Biochemist: The target is a phage Holliday junction resolvase: MKERLILKFELNRKQMINSNDRPHFHQKAKITKFLRQLAAYEGNNVLRDYFGLPYSEDKPCKVKVRIYPPTNRKYDPPNWSPTSKALFDGLTDAKIWTDDNYNVIVSTEFMHGGKSGNKNYRIELEIYEYHEILQRIVDGI

The starting nanobody is: QLQLVESGGGLVQAGGSMRLSCAASRNQHTNHWGWHRQAPGKQRELVAKIENNTIEVADSVKGRFTISRDNTKNTVYLQMNSLKVEDTAVYYCTALMAENYNIYWGQGTQVTVSS

Predicted starting complex, target first:
């Protein structure tokens, strides 16, 4: 069984929300709802036998958010957090985790992944179990 | 109201091929198509999807099944080759429409693979 869960989202720019965007309230709500429903759909597509139980306070996780833009234009990966937040809400709806609070998702990293290879953005969410003892070993060395 | 209608299912011999079709009832563009299946006594699983021109196929059917679409007919297809008894299931298509925020499911079509 896979130790890490990877979900991939192919999105055009109009389906995304950047921290620098200033959309009208109704437009922002539409994109947010679309992203949430898409992530719930993709989360429900994950085979349940992959990990048995959702992530929870008793099985906490970390998330890597990799951004694959269509071009080499410079950007700040964390500015895509409004998009990832909507995706996370959809994964909660799909019961990938019991909730998306700090007791369940210990940390979230935003990073550049490379180019998407097409005219869309690709966002990859890599979710893996947090092991406190292993993290102390990594940090202590 | 968008409705999805599957067709093309039936009985087929192991090793054979079959093509499923799923047509949307309205002339609306959708960027997200999926095929799922549910065998008796098992949970429904994703078989293949198209998401903004990107295709994914489940590992269990990779190399044997191909998803495609015809935007002029608002139709998605699932070409199933080298069929196995294990592929026996009810097959459902899905569409996700950005404009109306809904996930649509077809009613399903039975595929039965005999040895």
């Amino acid at each position: 069984m896979k130790e890490r869960l990877i979900l991939k989202f192919e999105l055009n720019r109009k389906q995304m929300i950047n921290s620098n965007d200033r959309p009208h309230f109704h437009q922002k709500a539409k994109i947010t709802k679309f992203l949430r429903q898409l992530a719930a759909y993709e989360g429900n597509n994950v085979l349940r036998d992959y990990f048995g139980l959702p992530y929870s306070e008793d099985k906490p996780c970390k998330v890597k958010v990799r951004i694959y833009p269509p071009t080499n234009r410079k950007y700040d990966p964390p500015n895509w957090s409004p998009t990832s937040k909507a995706l996370f809400d959809g994964l909660t709806d799909a019961k990938i985790w019991t909730d998306d609070n700090y007791n369940v998702i210990v940390s979230t990293e935003f990073m550049h992944g490379g180019k998407s290879g097409n005219k869309n953005y690709r966002i990859e969410l890599e979710i893996y179990e947090y092991h406190e003892i292993l993290q102390r070993i990594v940090d202590g060395i | 109201q968008l409705q999805l209608v599957e067709s093309g299912g039936g009985l087929v011999q192991a090793g054979g091929s079959m093509r499923l079709s799923c047509a949307a009832s309205r002339n609306q563009h959708t960027n997200h198509w999926g095929w799922h299946r549910q065998a008796p006594g098992k949970q429904r699983e994703l078989v293949a999807k198209i998401e903004n021109n990107t295709i994914e196929v489940a590992d269990s059917v990779k190399g044997r099944f191909t998803i495609s679409r015809d935007n002029t007919k608002n139709t998605v297809y699932l070409q199933m080759n080298s069929l196995k008894v294990e592929d026996t299931a009810v097959y459902y298509c899905t569409a996700l429409m950005a404009e109306n925020y809904n996930i649509y499911w077809g009613q399903g079509t039975q595929v039965t693979v005999s040895s």

How does it sit?

Structural biologist: Structures and outcomes here are computed, with binding changes judged by how a prediction scores the interface rather than by experiment. Numbering runs sequentially along each chain, not by an antibody scheme. CDR3 lies against the target helix bearing K30, K33, F34, Q37, L38 and Y41, while CDR2 reaches target E10 on a strand, Q15 in a loop and the helical E42. From the framework, H36 hydrogen-bonds to target Y41 and L46 rests against target N45.

Biochemist: Binder Y101 lies against target K30, K33 and F34, with a backbone hydrogen bond to Q37. What does Y101K do?

Structural biologist: It is far inferior to the start by the score, and has no reliable placement. Lysine may be repelled by the two target lysines.

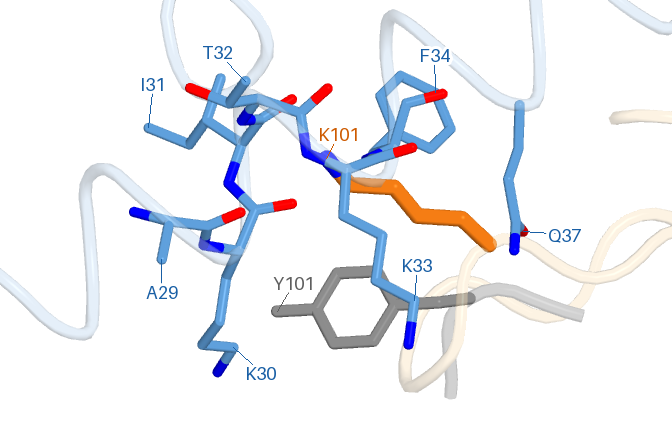
Y101K is overlaid on the earlier pose near target K30, K33 and F34, with the old side chain gray, the new orange and target residues blue. Dashes in these pictures mark polar contacts in a single prediction; the text follows the consensus of the predictions, so the two can differ.

Biochemist: Binder N52 hydrogen-bonds to target Q15 and the E10 backbone, and binder T94 to target Y41. What about N52K with T94V?

Structural biologist: By the score, this design is far inferior, and its pose is uncertain. Valine lacks threonine's hydrogen-bonding hydroxyl, but either substitution could be responsible.

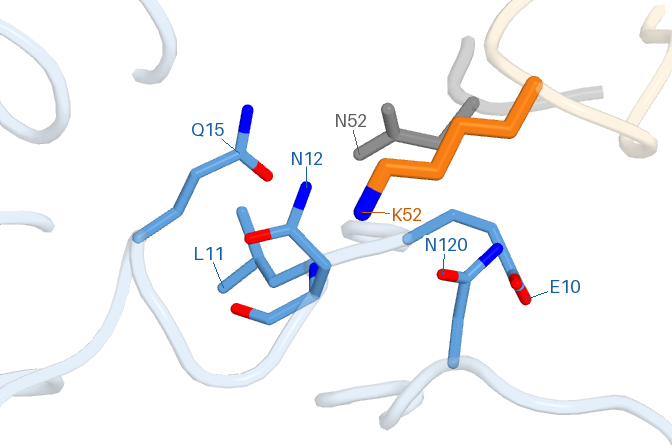
N52K is overlaid on the earlier pose near target E10 and Q15.

Biochemist: Binder K49 forms a salt bridge with target E42. Suppose K49R accompanies Y101V, beside the helix?

Structural biologist: That pair scores as far inferior to the start, with no dependable contacts to inspect. Arginine keeps the charge, so its bulkier tip might fit poorly, though its effect isn't isolated.

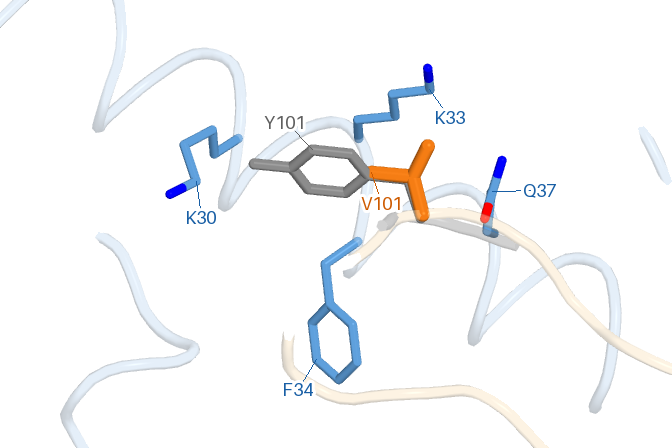
Y101V is overlaid on the earlier pose near target K33 and F34.

Biochemist: And N52G with Y101D, changing the binder's contacts at both strand and helix?

Structural biologist: This too is far inferior by the score. The pose is unresolved, but losing both a hydrogen-bonding amide and an aromatic surface is plausibly costly.

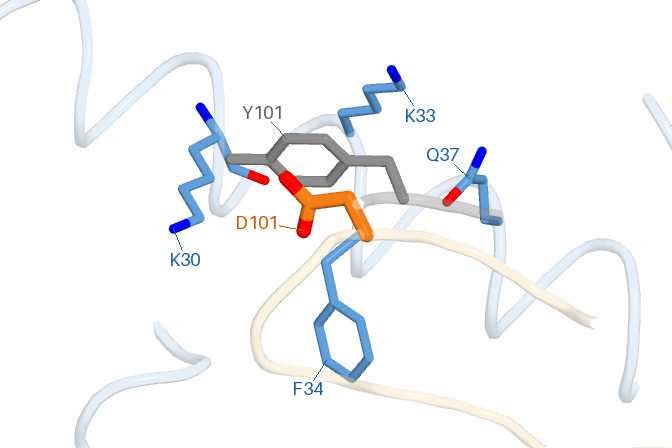
Y101D is shown with target K30, K33 and F34.

Biochemist: What if Y101D alone replaces the ring against target F34?

Structural biologist: The score rates it inferior to the start, again without a trustworthy pose. Aspartate may suit the nearby lysines but cover F34 poorly. The smaller drop suggests that N52G adds harm in the previous pair.

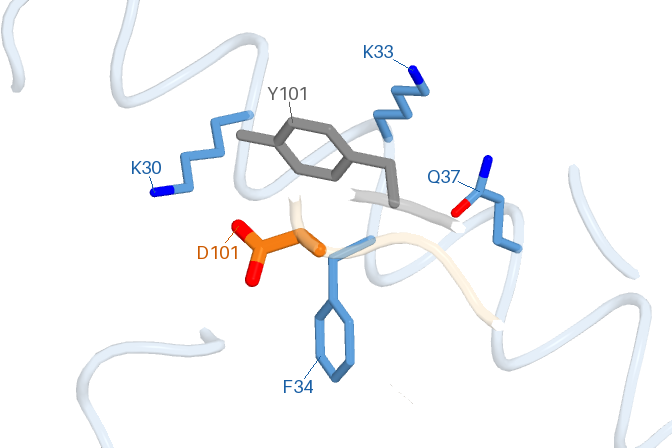
Y101D appears beside target K33, F34 and Q37.

Biochemist: Binder L96 touches target F34 and L38, and binder T94 meets Y41. How do T94L and L96M fare?

Structural biologist: Together they are far inferior by the score, and the nanobody's position is unclear. Longer side chains might crowd this patch, and the hydroxyl at 94 is gone.

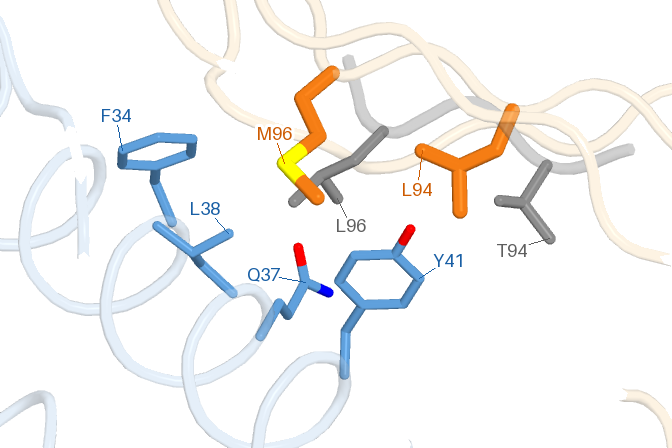
L96M and T94L are shown with target F34, L38 and Y41.

Biochemist: Binder E51 touches target F9 and hydrogen-bonds to the E10 backbone, but sits near the like-charged E42. What about E51Y with T94I, next to target Y41?

Structural biologist: The design scores as far inferior and cannot be placed securely. Any relief of repulsion may be outweighed by tyrosine's bulk or the loss of threonine's hydrogen bond.

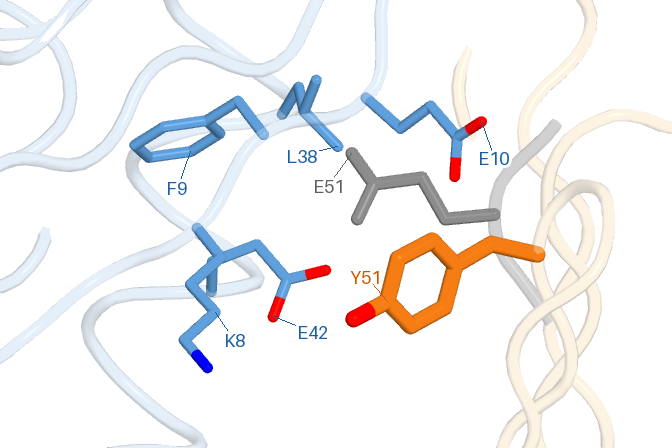
E51Y is shown with target F9, E10 and E42.

Biochemist: And E51G at that strand contact, with E56D, where the binder has no steady partner?

Structural biologist: It is far inferior to the start by the score. No reliable pose explains why, though glycine could loosen CDR2 while giving up the side chain that meets the strand.

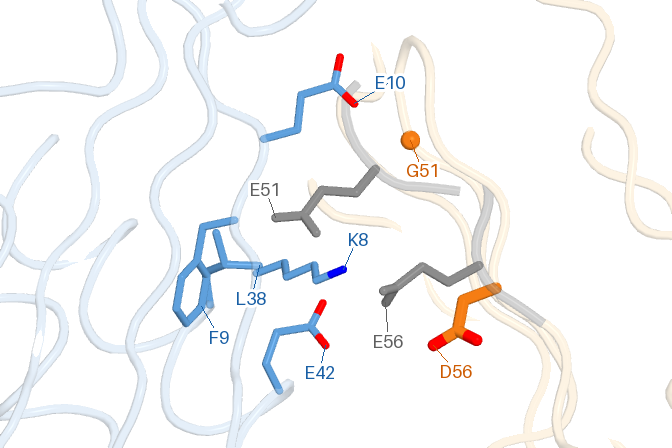
E51G and E56D are shown with target F9, E10 and E42.

Biochemist: Binder G34 only grazes target Y41, while binder T54 hydrogen-bonds to target E10. What do G34L and T54N give?

Structural biologist: They give a far inferior design by the score, with uncertain geometry. Leucine may lack room, or asparagine may miss threonine's contact.

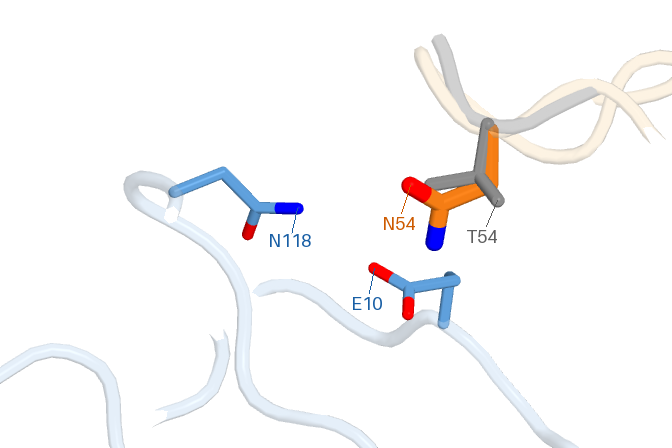
T54N is overlaid on the earlier pose near target E10 and N118.

Biochemist: What about N52D, at the bond to the target E10 backbone, with Y101F against the helix?

Structural biologist: The score puts it as far inferior, and the contacts are unresolved. Phenylalanine retains the ring, so I suspect the new acid beside target E10, without proof.

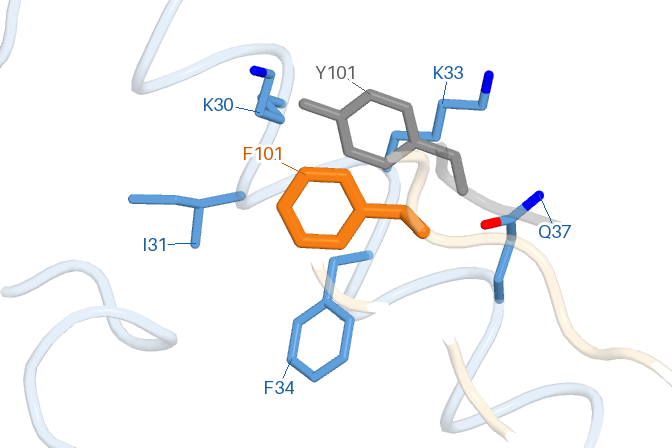
Y101F is shown with target K30, K33 and F34.

Biochemist: Binder N102, like Y101, makes a backbone hydrogen bond to target Q37. How does Y101D with N102P compare?

Structural biologist: It scores as far inferior to the start and lacks a settled pose. Since Y101D alone costs less, proline probably adds damage, perhaps by removing the backbone NH or bending CDR3.

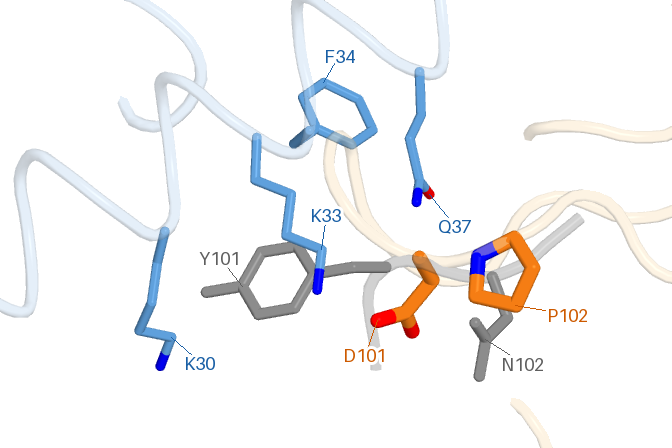
Y101D and N102P are overlaid on the earlier pose near target F34 and Q37.

Biochemist: Binder N31 just brushes target Q15. What does N31W do?

Structural biologist: That substitution is inferior by the score. No dependable contacts account for it, though tryptophan may be too large here.

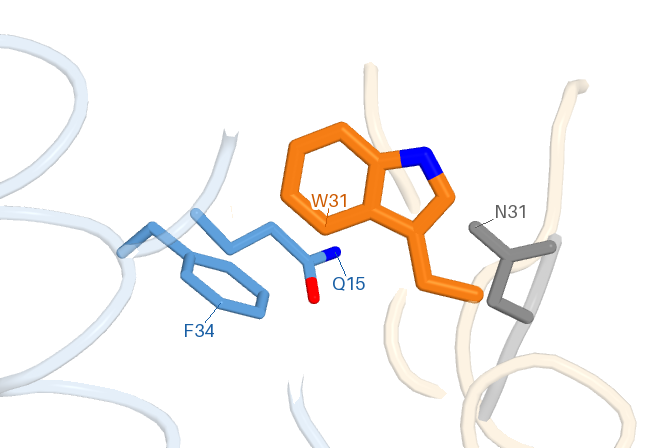
N31W is shown with target Q15 and F34.

Biochemist: Binder H32 leans on target F34. And H32I?

Structural biologist: By the score it is far inferior. The placement is doubtful, but a branched side chain may not match the fit of histidine's flat ring against F34.

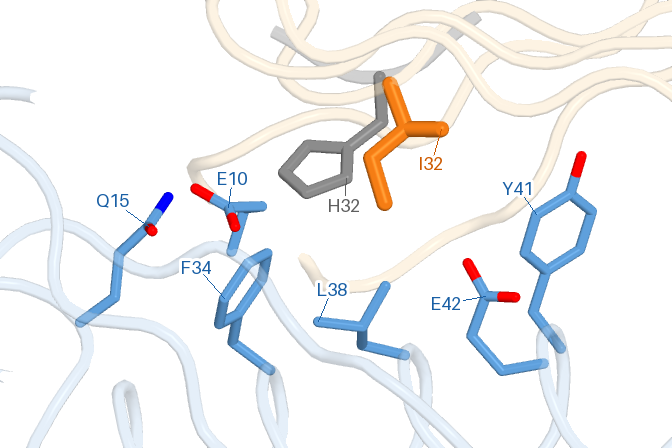
H32I is overlaid on the earlier pose near target F34 and L38.

Biochemist: What about G34A, by target Y41, with K49E at the salt bridge?

Structural biologist: The pair is far inferior by the score, so the start remains the best design so far. No pose is convincing. Glutamate would probably repel target E42, although alanine may contribute too.

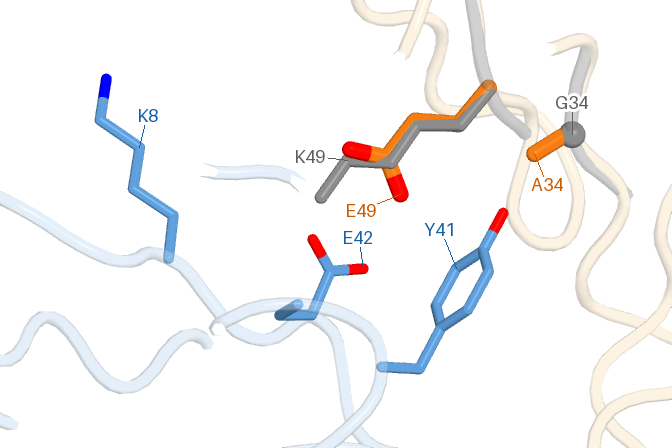
K49E and G34A are overlaid on the earlier pose near target Y41 and E42.

Biochemist: Binder A98 and Y101 both touch target F34. What happens with A98S and Y101V?

Structural biologist: This design is superior by the score, and both substitutions carry forward. S98 still meets target F34, while V101 lies against target K33, F34 and Q37 without the former backbone bond. A compact hydrophobic group apparently suffices here, though neither substitution can take sole credit. This also casts suspicion on K49R in the earlier valine pairing.

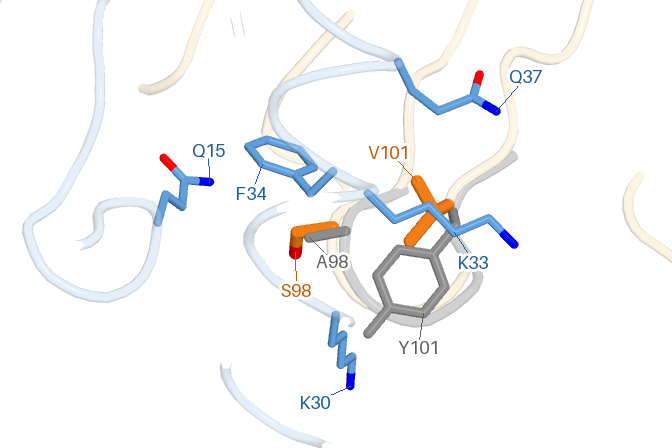
Y101V and A98S are shown with target K33, F34 and Q37.

Biochemist: From there, what about N52G and S98R, which replace the residues bonding to target E10 and Q15 and touching F34?

Structural biologist: The result is far inferior by the score to the best design so far, with no clear pose. Glycine again removes the amide, and arginine may be unwelcome near the helix's lysines.

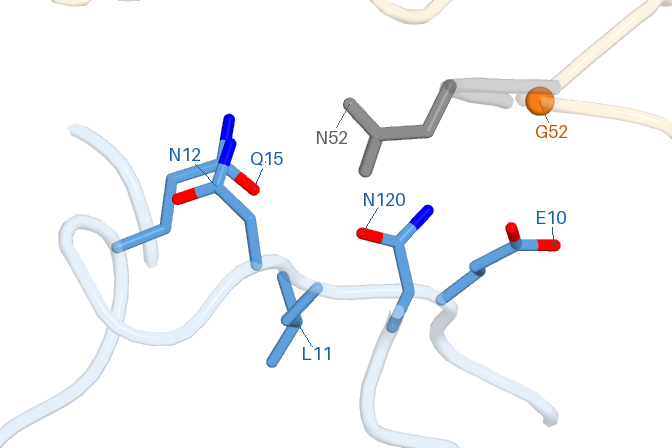
N52G is shown with target E10, N12 and Q15.

Biochemist: Binder E51 still sits near target E42, and N52 still bonds to target E10 and Q15. How do E51Q and N52Y fare?

Structural biologist: They score as superior to the best design so far, and both are kept. Q51 retains the bond to the target E10 backbone and adds one to E42. Y52 gives up its bond to that backbone but keeps one to target Q15, spreading across E10, L11 and N120. Binder N53 and T54 gain hydrogen bonds to target E10, although T54 loses its packing there. Relieved repulsion and broader loop coverage could both help.

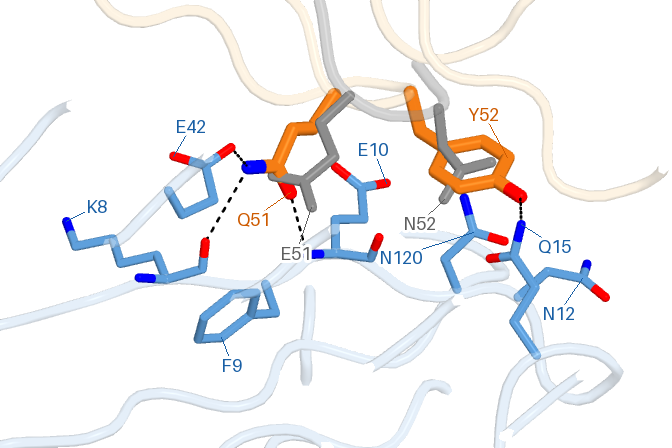
N52Y and E51Q are shown with target E10, Q15, E42 and N120.

Biochemist: Binder I103 now rests against target Q37 and Y41. What does I103M do?

Structural biologist: By the score it is superior to the best design so far, and it stays. M103 keeps the contact with target Y41 and makes a backbone hydrogen bond to Q37. Binder E99 gains a salt bridge to target K30, and V101 a backbone bond to target K33. Target F34 picks up binder H32 and loses S98. The flexible, unbranched methionine may let CDR3 settle differently along the helix.

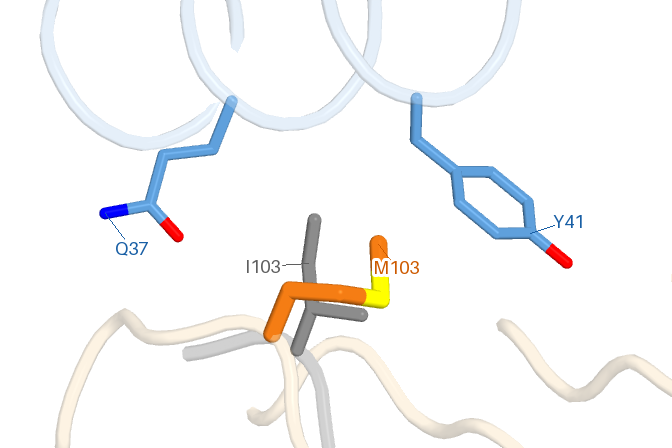
I103M is shown with target Q37 and Y41.

Biochemist: Which design is best overall?

Structural biologist: The one carrying E51Q, N52Y, A98S, Y101V and I103M. It is far superior to the start by the score, with moderate confidence in its predicted interface. Its sequence is: QLQLVESGGGLVQAGGSMRLSCAASRNQHTNHWGWHRQAPGKQRELVAKIQYNTIEVADSVKGRFTISRDNTKNTVYLQMNSLKVEDTAVYYCTALMSENVNMYWGQGTQVTVSS

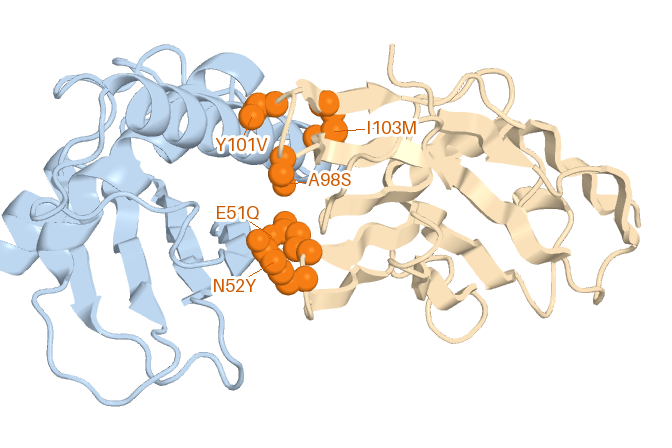
The final complex shows the target in pale blue and the binder in pale orange, with side chains that differ from the start as orange spheres.

Biochemist: What does this target want from a binder?

Structural biologist: The predictions favor close packing over target F34 and L38, using a ring at binder 32 and leucine at 96. Nearby, they favor valine at 101 paired with serine at 98, flexible methionine at 103, and an acid at 99 facing target K30. Target Y41 takes both packing and hydrogen bonds from binder H36 and T94. Around the target's acidic E10 and E42, the preferred binder residues are a positive lysine at 49, a neutral amide at 51, tyrosine at 52 and small polar groups at 53 and 54.

The predictions disfavor lysine or aspartate at binder 101, tryptophan at 31 and isoleucine at 32. More tentatively, because these come only in pairs, they argue against glycine at 51 or 52, charge at 52, proline at 102, enlarging G34, and replacing K49 or T94.